Designing a minibinder against a TetR-type protein

A methionine, with a leucine beside it, forms a nonpolar patch on the target, an HTH tetR-type domain-containing protein from Actinomycetes. The binder is a 77-residue miniprotein. All structures here are predicted, and every binding outcome is computed from them rather than measured.

Target sequence: MTADPQAPLRADAQRNRDLIIAAARAIFTEHGPEVPMEDIARAAKVGIGTLYRRFPDRDALIRAVAVDSFARLLAEVRAAAVEEPTAWDALVRIMHHSTDLQLTAQLAMLSAKALQILKEDEAVCEQREELLVELERLMVRAQAAGQLRPDVGAGDIAVLIAMALRRPPAKTPEIGRLSTDRCIAIMIDGLRAHPGTPLPGRPLVRDDLRR

Starting binder: GMTAKISKHGFSTFGYYAFLILEKIFGDDFGKLDWSKSYNKKTKTVTVNLSTDDDPDNQKKLKKAKKQVRKLMKELQ

Predicted structure:
């Protein structure tokens, strides 16, 4: 059976897009989003013309990196939901593998335009909404199994993660990593279903995170 | 823009405190502030660009923000 005559061109275009996004993700994390587009093209091992054909400007690239970050985390949520023995174990796995959320938090702190895109861009918001819906489904399963405390919603977990990712300054990267890991472990313990002090107010739900 | 020599680890600390400074000074007008931060690994320098609209109150906040960000840069050099 003959392959679609345009399949190699679409595969090459997809490969170039993926390489560019991966390079931009790494560079934005380390240097911020204002680095020269030439540096991104060089790191992705594509020509600058190829970069601009895929991403006409910096905003388009920032959008694509943000969408990719939420899509990757969504894939992780779905994989954890299938692969882990319990919904609780899946949630614990997701909280420990928050690299793409850390990128998002760092982008938000590096420029006003990156923050605006993360908050307001339609494609980014749609991808984030898909992620939150799937996270909420997993949380409901963990609550039904008696593992996740019943008085939290998806909004609570999203806010807790966001707060942990805006960690205070540390003297070394090692101490910064240690404090983040310890903070996540404390949050996981606090999220377990058990007798304890009631939480104030009502659970934060997905709709509370909407603009 | 404002530029200072800061280590890679200092860039993370700078980013955190600079953002808090900007957020506190502009408050509800934070959306009127245009800002960006970048790090040059070869020269070990941070660059910050700050601007806002023509509103006199926001221009006054911008002057205050620039002063405090420059102070932070000196403290982290």
């Amino acid at each position: 059976m003959t392959a679609d005559p345009q399949a190699p061109l679409r595969a090459d275009a997809q490969r170039n897009r993926d390489l560019i996004i991966a390079a931009a993700r790494a560079i934005f994390t380390e240097h911020g989003p204002e680095v020269p587009m030439e540096d991104i093209a060089r790191a992705a091992k594509v020509g600058i013309g190829t970069l601009y054909r895929r991403f006409p400007d910096r905003d388009a690239l920032i959008r694509a990196v943000a969408v990719d970050s939420f899509a990757r985390l969504l894939a992780e949520v779905r994989a954890a939901a299938v692969e882990e023995p319990t919904a609780w174990d899946a949630l614990v796995r997701i909280m420990h593998h928050s690299t793409d959320l850390q990128l998002t938090a760092q982008l938000a702190m590096l420029s006003a335009k990156a923050l605006q895109i993360l908050k307001e861009d339609e494609a980014v918001c749609e991808q984030r909404e898909e992620l939150l819906v799937e996270l909420e489904r997993l949380m409901v399963r963990a609550q039904a199994a008696g593992q996740l405390r019943p008085d939290v919603g998806a909004g609570d977990i999203a806010v807790l993660i966001a707060m942990a990712l805006r960690r205070p300054p540390a003297k070394t990267p090692e101490i910064g990593r240690l404090s983040t890991d310890r903070c996540i472990a404390i949050m996981i313990d606090g999220l377990r279903a058990h007798p304890g002090t009631p939480l104030p107010g009502r659970p934060l739900v997905r709709d509370d995170l909407r603009r | 823009g404002m530029t200072a020599k800061i280590s890679k680890h200092g860039f993370s600390t700078f980013g955190y405190y600079a953002f808090l400074i900007l957020e506190k000074i502009f408050g509800d007008d934070f959306g009127k502030l245009d800002w960006s931060k970048s790090y040059n690994k070869k020269t070990k320098t941070v660059t910050v660009n700050l601007s806002t609209d023509d509103d006199p109150d926001n221009q006054k906040k911008l002057k205050k923000a620039k002063k405090q960000v420059r102070k932070l840069m000196k403290e982290l050099q």

On the binder's second strand, Trp35 and Lys37 make backbone hydrogen bonds with target Ala112 and Leu110, and Tyr39 does likewise with target His31. On its first helix, Phe19 rests on target Met109, Tyr16 lies along target Arg166 to Pro169, and Glu23 forms a salt bridge with Arg166. Binder Lys8 and Lys41 pair with target Glu30. Each round alters the reference, the best design so far, and replacements always name binder residues.

Following p.Lys37Ile, predicted binding is greatly enhanced. Isoleucine gives up the lysine's hydrogen bond to the target Met109 backbone but keeps the backbone pairing and packing with Leu110. Binder Trp35 now bonds to Met109 and Phe11 reaches target His31, while Lys8 loses its salt bridge. A branched, nonpolar side chain plausibly suits both the strand and the neighboring leucine. This variant becomes the reference.

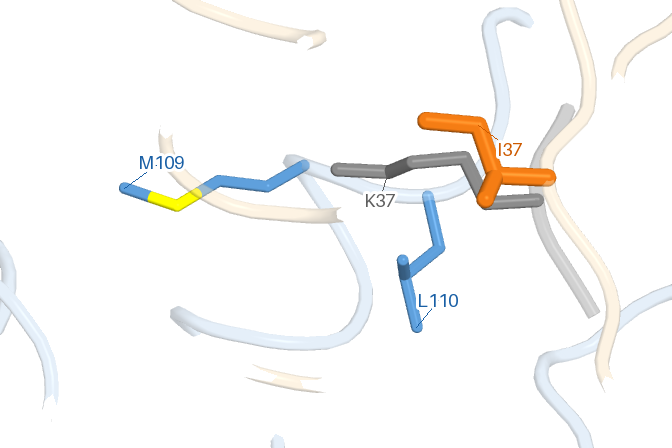
The p.Lys37Ile replacement, with the old side chain gray, the new one orange, and target Met109 and Leu110 blue. These views use one predicted model apiece and draw its polar contacts as dashes; the description keeps to bonds found in a majority of the models.

Computed binding strength for p.Trp35Tyr seems level with the reference, which stays. The ring's hydrogen bond moves from the backbone of target Met109 to that of Ala108, and its packing shifts from Leu115 to Leu110. Backbone pairing with Ala112 persists, so the exchange looks roughly even.

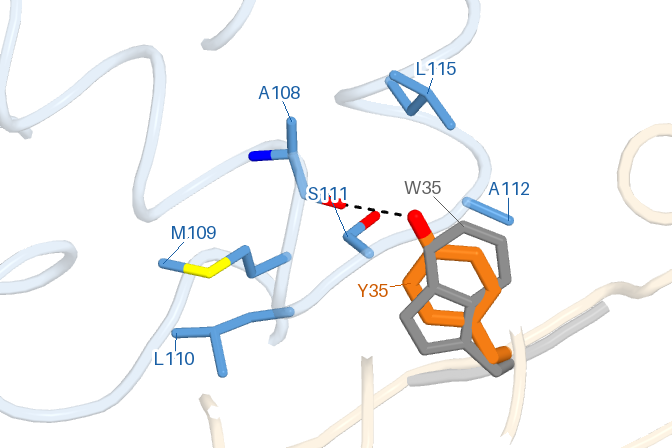
The p.Trp35Tyr replacement beside target Ala108 to Ala112 and Leu115.

Relative to the reference, p.Phe11Arg is predicted to strongly disfavor complex formation. The phenylalanine lies against target Glu30, His31 and Leu110, whereas arginine offers only a hydrogen bond to the Glu30 backbone. That polar link apparently cannot repay the lost ring packing.

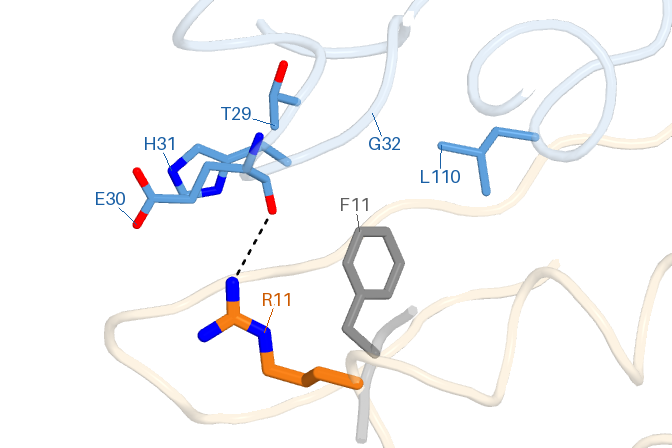
The p.Phe11Arg replacement with target Glu30, His31 and Leu110.

For p.Lys41Thr, the computed verdict is neutral for binding. This loop residue loses its salt bridge to target Glu30, though threonine touches both Glu30 and His31. Binder Lys8 takes up a bridge to Glu30, which may compensate. Lys41 is retained.

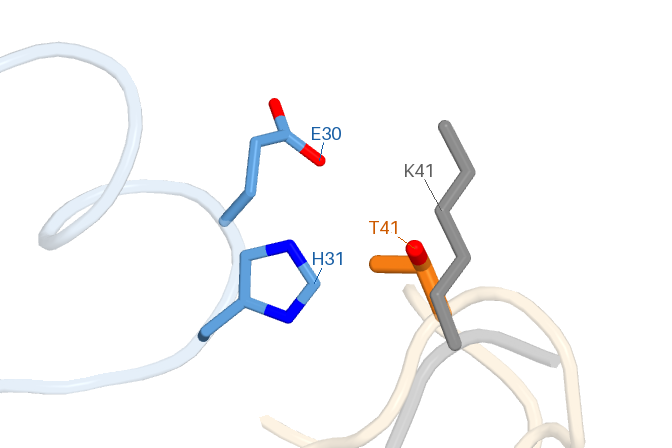
The p.Lys41Thr replacement near target Glu30 and His31.

In the p.Lys8His variant, modelled recognition of the target is intact. The reference lysine has no lasting partner, while histidine leans on target Glu30. The added contact seems worth little, and the replacement is not kept.

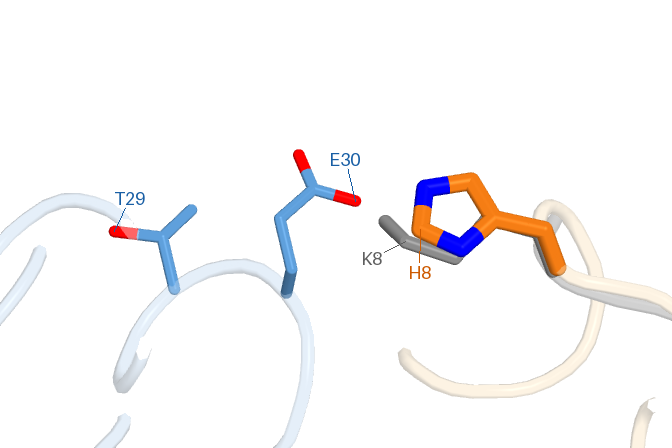
The p.Lys8His replacement near target Thr29 and Glu30.

In silico, the affinity of p.Asp34Leu + p.Ile37Arg declines sharply relative to the reference. Asp34 only grazed target Ala112, while Ile37 sat against Leu110. The variant cannot be placed reliably on the target, so its contacts are unknown. Returning a long, charged side chain to position 37 may undo the earlier gain, but neither replacement is tested alone.

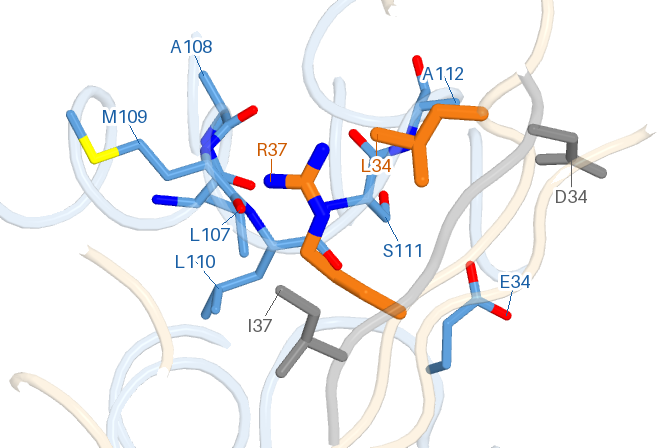
The p.Asp34Leu + p.Ile37Arg variant laid onto the earlier design's pose, with target Glu34 and Leu107 to Ala112.

Following p.Ser12Leu + p.Ser38Ala, predicted binding is essentially unaltered. Leucine settles against target Pro169, which serine merely brushed, and position 38 remains at the fringe of target His31, now also skimming Glu34. The extra nonpolar contact brings no evident net benefit, and both serines stay.

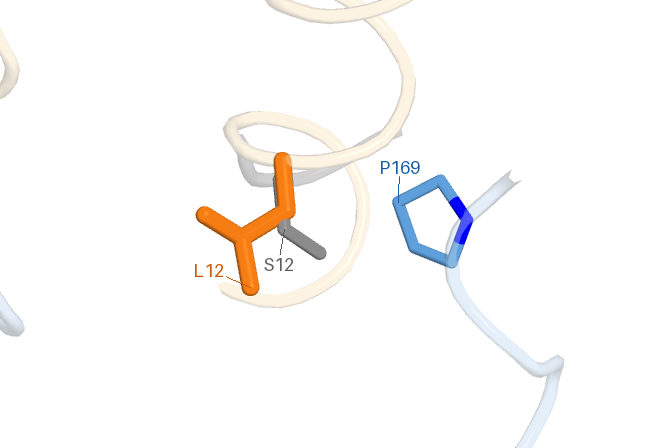
The p.Ser12Leu replacement beside target Pro169.

Computed binding strength for p.Phe11Tyr + p.Phe19Val seems far lower than for the reference. Tyr11 loses target Glu30 and His31 and scarcely reaches Leu110, while Val19 only brushes Met109. Binder Ile37 also stops packing against Leu110. An added hydroxyl and a shortened side chain could each loosen the nonpolar contact, and their effects cannot be separated here.

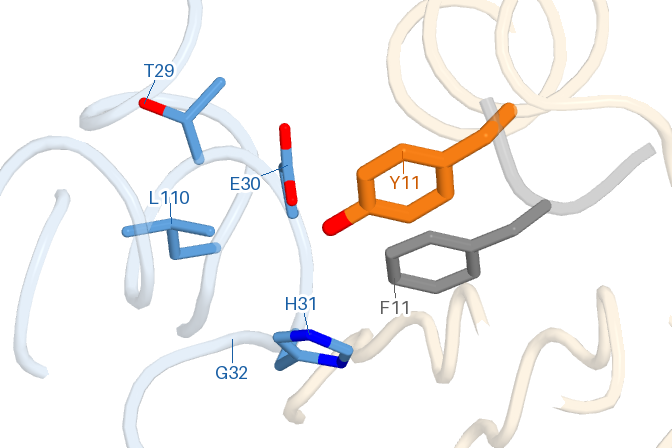
The p.Phe11Tyr replacement with target Glu30, His31 and Leu110.

Relative to the reference, p.Gly10Ser is expected to leave complex formation unaffected. Neither residue at this helix position holds a contact with the target, which probably explains the tolerance. Glycine remains.

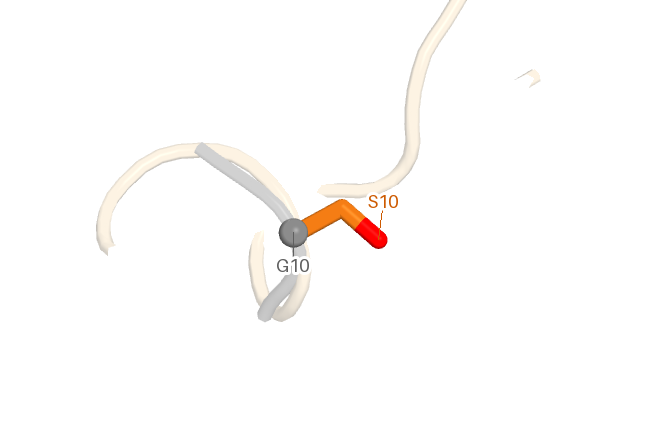
The p.Gly10Ser replacement, with no target residue near enough to draw.

For p.Gly15Gln, the computed verdict is destabilizing for binding. Glycine lightly touches target Met109 and Leu110, whereas glutamine presses on Met109 and hydrogen bonds to its backbone. However, binder Phe11 loses target His31 and Leu110, and binder Tyr16 loses Met109. The longer side chain seems to make its contacts at its neighbors' expense.

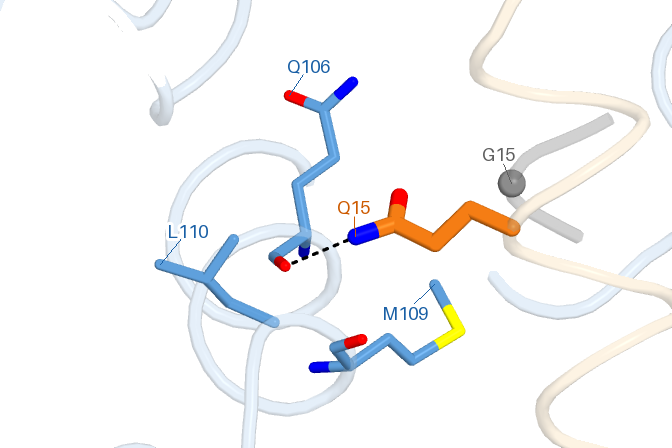
The p.Gly15Gln replacement with target Gln106, Met109 and Leu110.

In the p.Ser12Glu + p.Phe19Val variant, modelled recognition is much poorer. Glutamate loses serine's faint contact with target Pro169. Valine still meets target Met109, but binder Trp35 loses its hydrogen bond there. Val19 has now appeared in two large losses, which casts suspicion on it, although each time another replacement could be responsible.

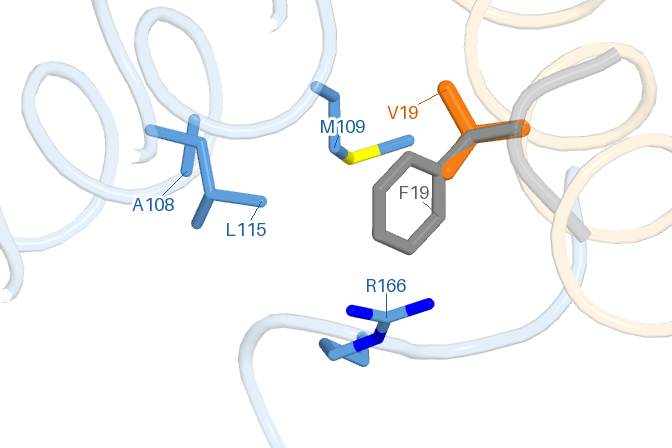
The p.Phe19Val replacement with target Ala108, Met109, Leu115 and Arg166.

In silico, the affinity of p.Phe11Gln falls far below that of the reference. Glutamine keeps none of the ring's contacts with target Glu30, His31 and Leu110, and binder Trp35, Ser36 and Tyr39 each lose an interaction too. Together with the arginine result, this suggests that the nonpolar ring helps seat the binder.

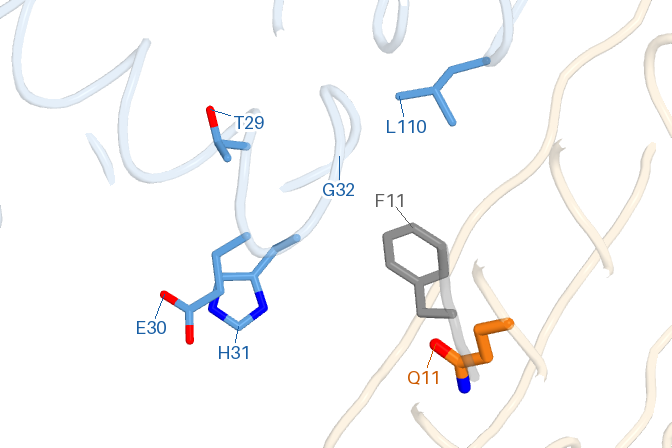
The p.Phe11Gln replacement with target Glu30, His31 and Leu110.

Following p.Lys8Tyr + p.Gly15Tyr, predicted binding is greatly reduced. No trustworthy bound arrangement emerges, so contacts cannot explain the loss. Lys8 had no stable partner, whereas Gly15 lay close to target Met109 and Leu110. Crowding at position 15 would fit the glutamine result, though Tyr8 may contribute.

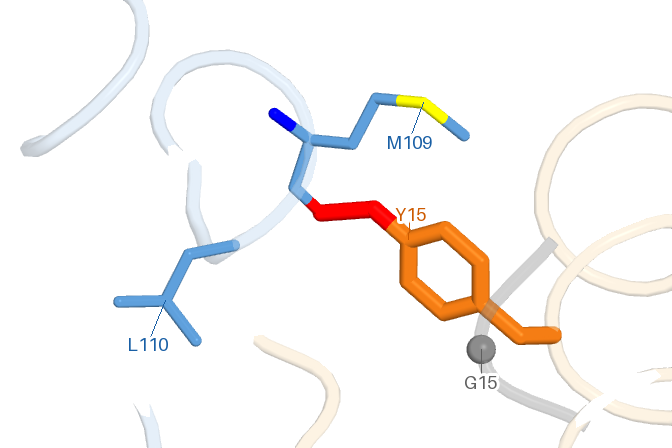
The p.Gly15Tyr replacement with target Met109 and Leu110.

Computed binding strength for p.Gly15Ala seems level with the reference. Like glycine, alanine just skims target Met109 and Leu110, although binder Tyr16 slips off Met109. There appears to be room for a methyl group but no reward for it, and glycine stays.

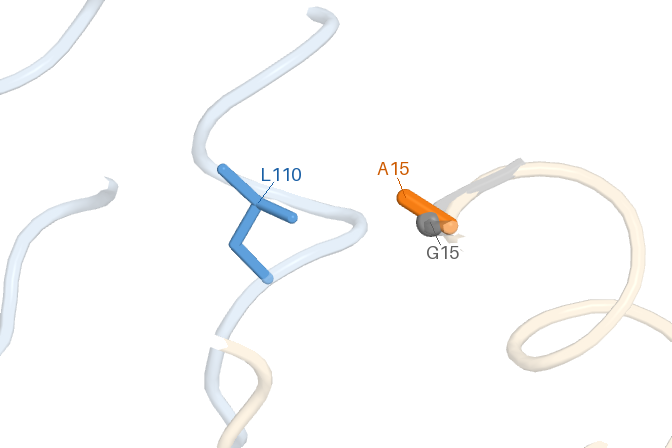
The p.Gly15Ala replacement beside target Leu110.

Relative to the reference, p.Ile25Val + p.Trp35Tyr is predicted to favor complex formation, and both replacements are carried forward. Tyr35 again bonds to the target Ala108 backbone instead of Met109 and trades Leu115 for Leu110. Position 25 has no persistent target contact before or after. Since the tyrosine alone was neutral, valine seems to matter, by itself or in combination. The contacts do not show why, though packing within the binder is one possibility.

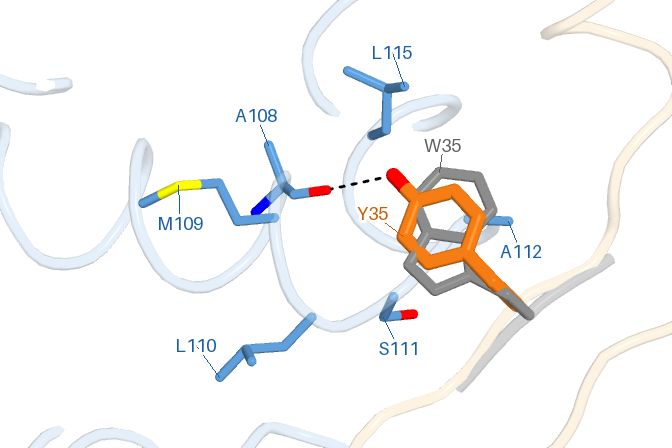
The p.Trp35Tyr replacement with target Ala108 to Ala112 and Leu115.

For p.Phe19Ser, the computed verdict against the new reference is neutral for binding. Serine still touches target Met109 and adds a hydrogen bond to Arg166, perhaps offsetting the missing ring. Lost bulk alone is therefore a doubtful explanation for the valine rounds, although those used the previous reference. Phe19 stays.

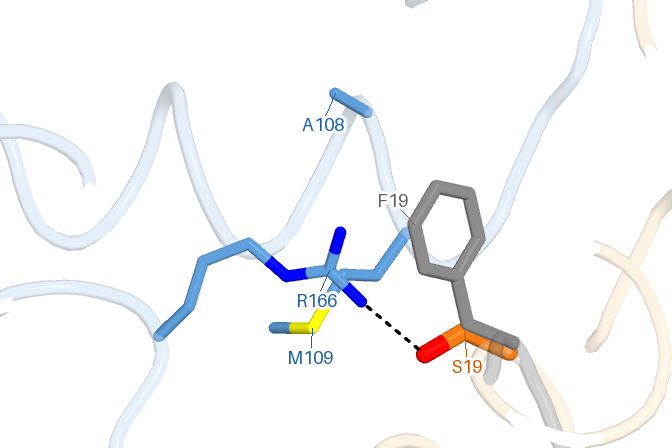
The p.Phe19Ser replacement with target Ala108, Met109 and Arg166.

In the p.Glu23Met + p.Lys41Asp variant, modelled recognition is poorer. Methionine forfeits the salt bridge to target Arg166. Asp41 meets target His31 more closely than lysine did, but brings negative charge near Glu30. Binder Tyr39 loses a hydrogen bond to His31, while Lys8 regains its bridge to Glu30. Either change of charge could account for the decline.

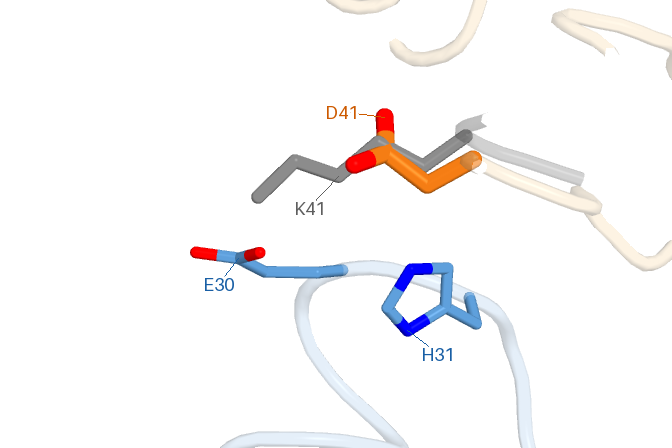
The p.Lys41Asp replacement near target Glu30 and His31.

In silico, the affinity of p.Tyr16Glu declines relative to the reference. Tyrosine spans target Met109, Arg167, Pro168 and Pro169. Glutamate keeps Met109 and Pro169 and forms a salt bridge with Arg167, but loses Pro168. A broad ring probably suits this proline-rich loop better than a charge pair, which must compete with water.

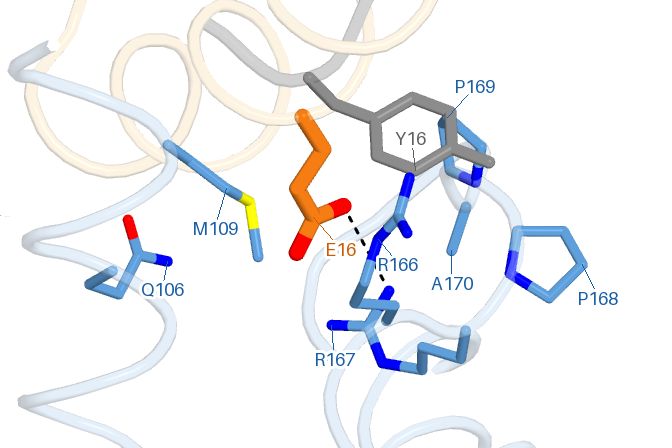
The p.Tyr16Glu replacement with target Met109 and Arg166 to Ala170.

The best design overall is p.Ile25Val + p.Trp35Tyr + p.Lys37Ile. It is predicted to bind far better than the start, and its interface is modelled with confidence.

Final binder: GMTAKISKHGFSTFGYYAFLILEKVFGDDFGKLDYSISYNKKTKTVTVNLSTDDDPDNQKKLKKAKKQVRKLMKELQ

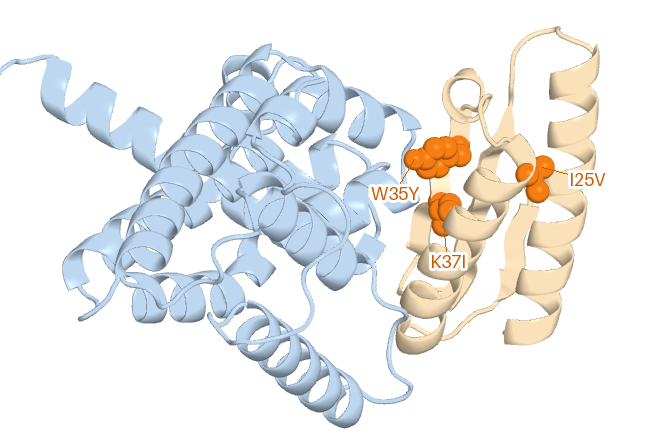
The whole final complex, with the target pale blue, the binder pale orange, and side chains that differ from the start as orange spheres.

Against this target, the predictions favor a binder strand whose backbone pairs with target His31, Leu110 and Ala112, backed by nonpolar packing around Met109 and Leu110. On that strand, isoleucine at 37 gives the clearest gain. Position 35 accepts either of the hydrogen-bonding aromatic residues tried, with tyrosine doing best alongside Val25. On the binder's helix, the predictions favor phenylalanine at 11, tyrosine at 16 against the target's proline-rich loop, and glycine or alanine at 15. Glutamate at 23, facing target Arg166, is probably worth keeping, although it is never replaced alone.

Binder positions 8, 10, 12, 19, 38 and 41 each tolerate at least one alternative. The predictions argue against polar replacements at 11, bulk at 15 and glutamate at 16, and less certainly against valine at 19 and positive charge at 37. Repeatedly, a new hydrogen bond or salt bridge fails to make up for disturbed packing by binder Phe11 or Tyr16.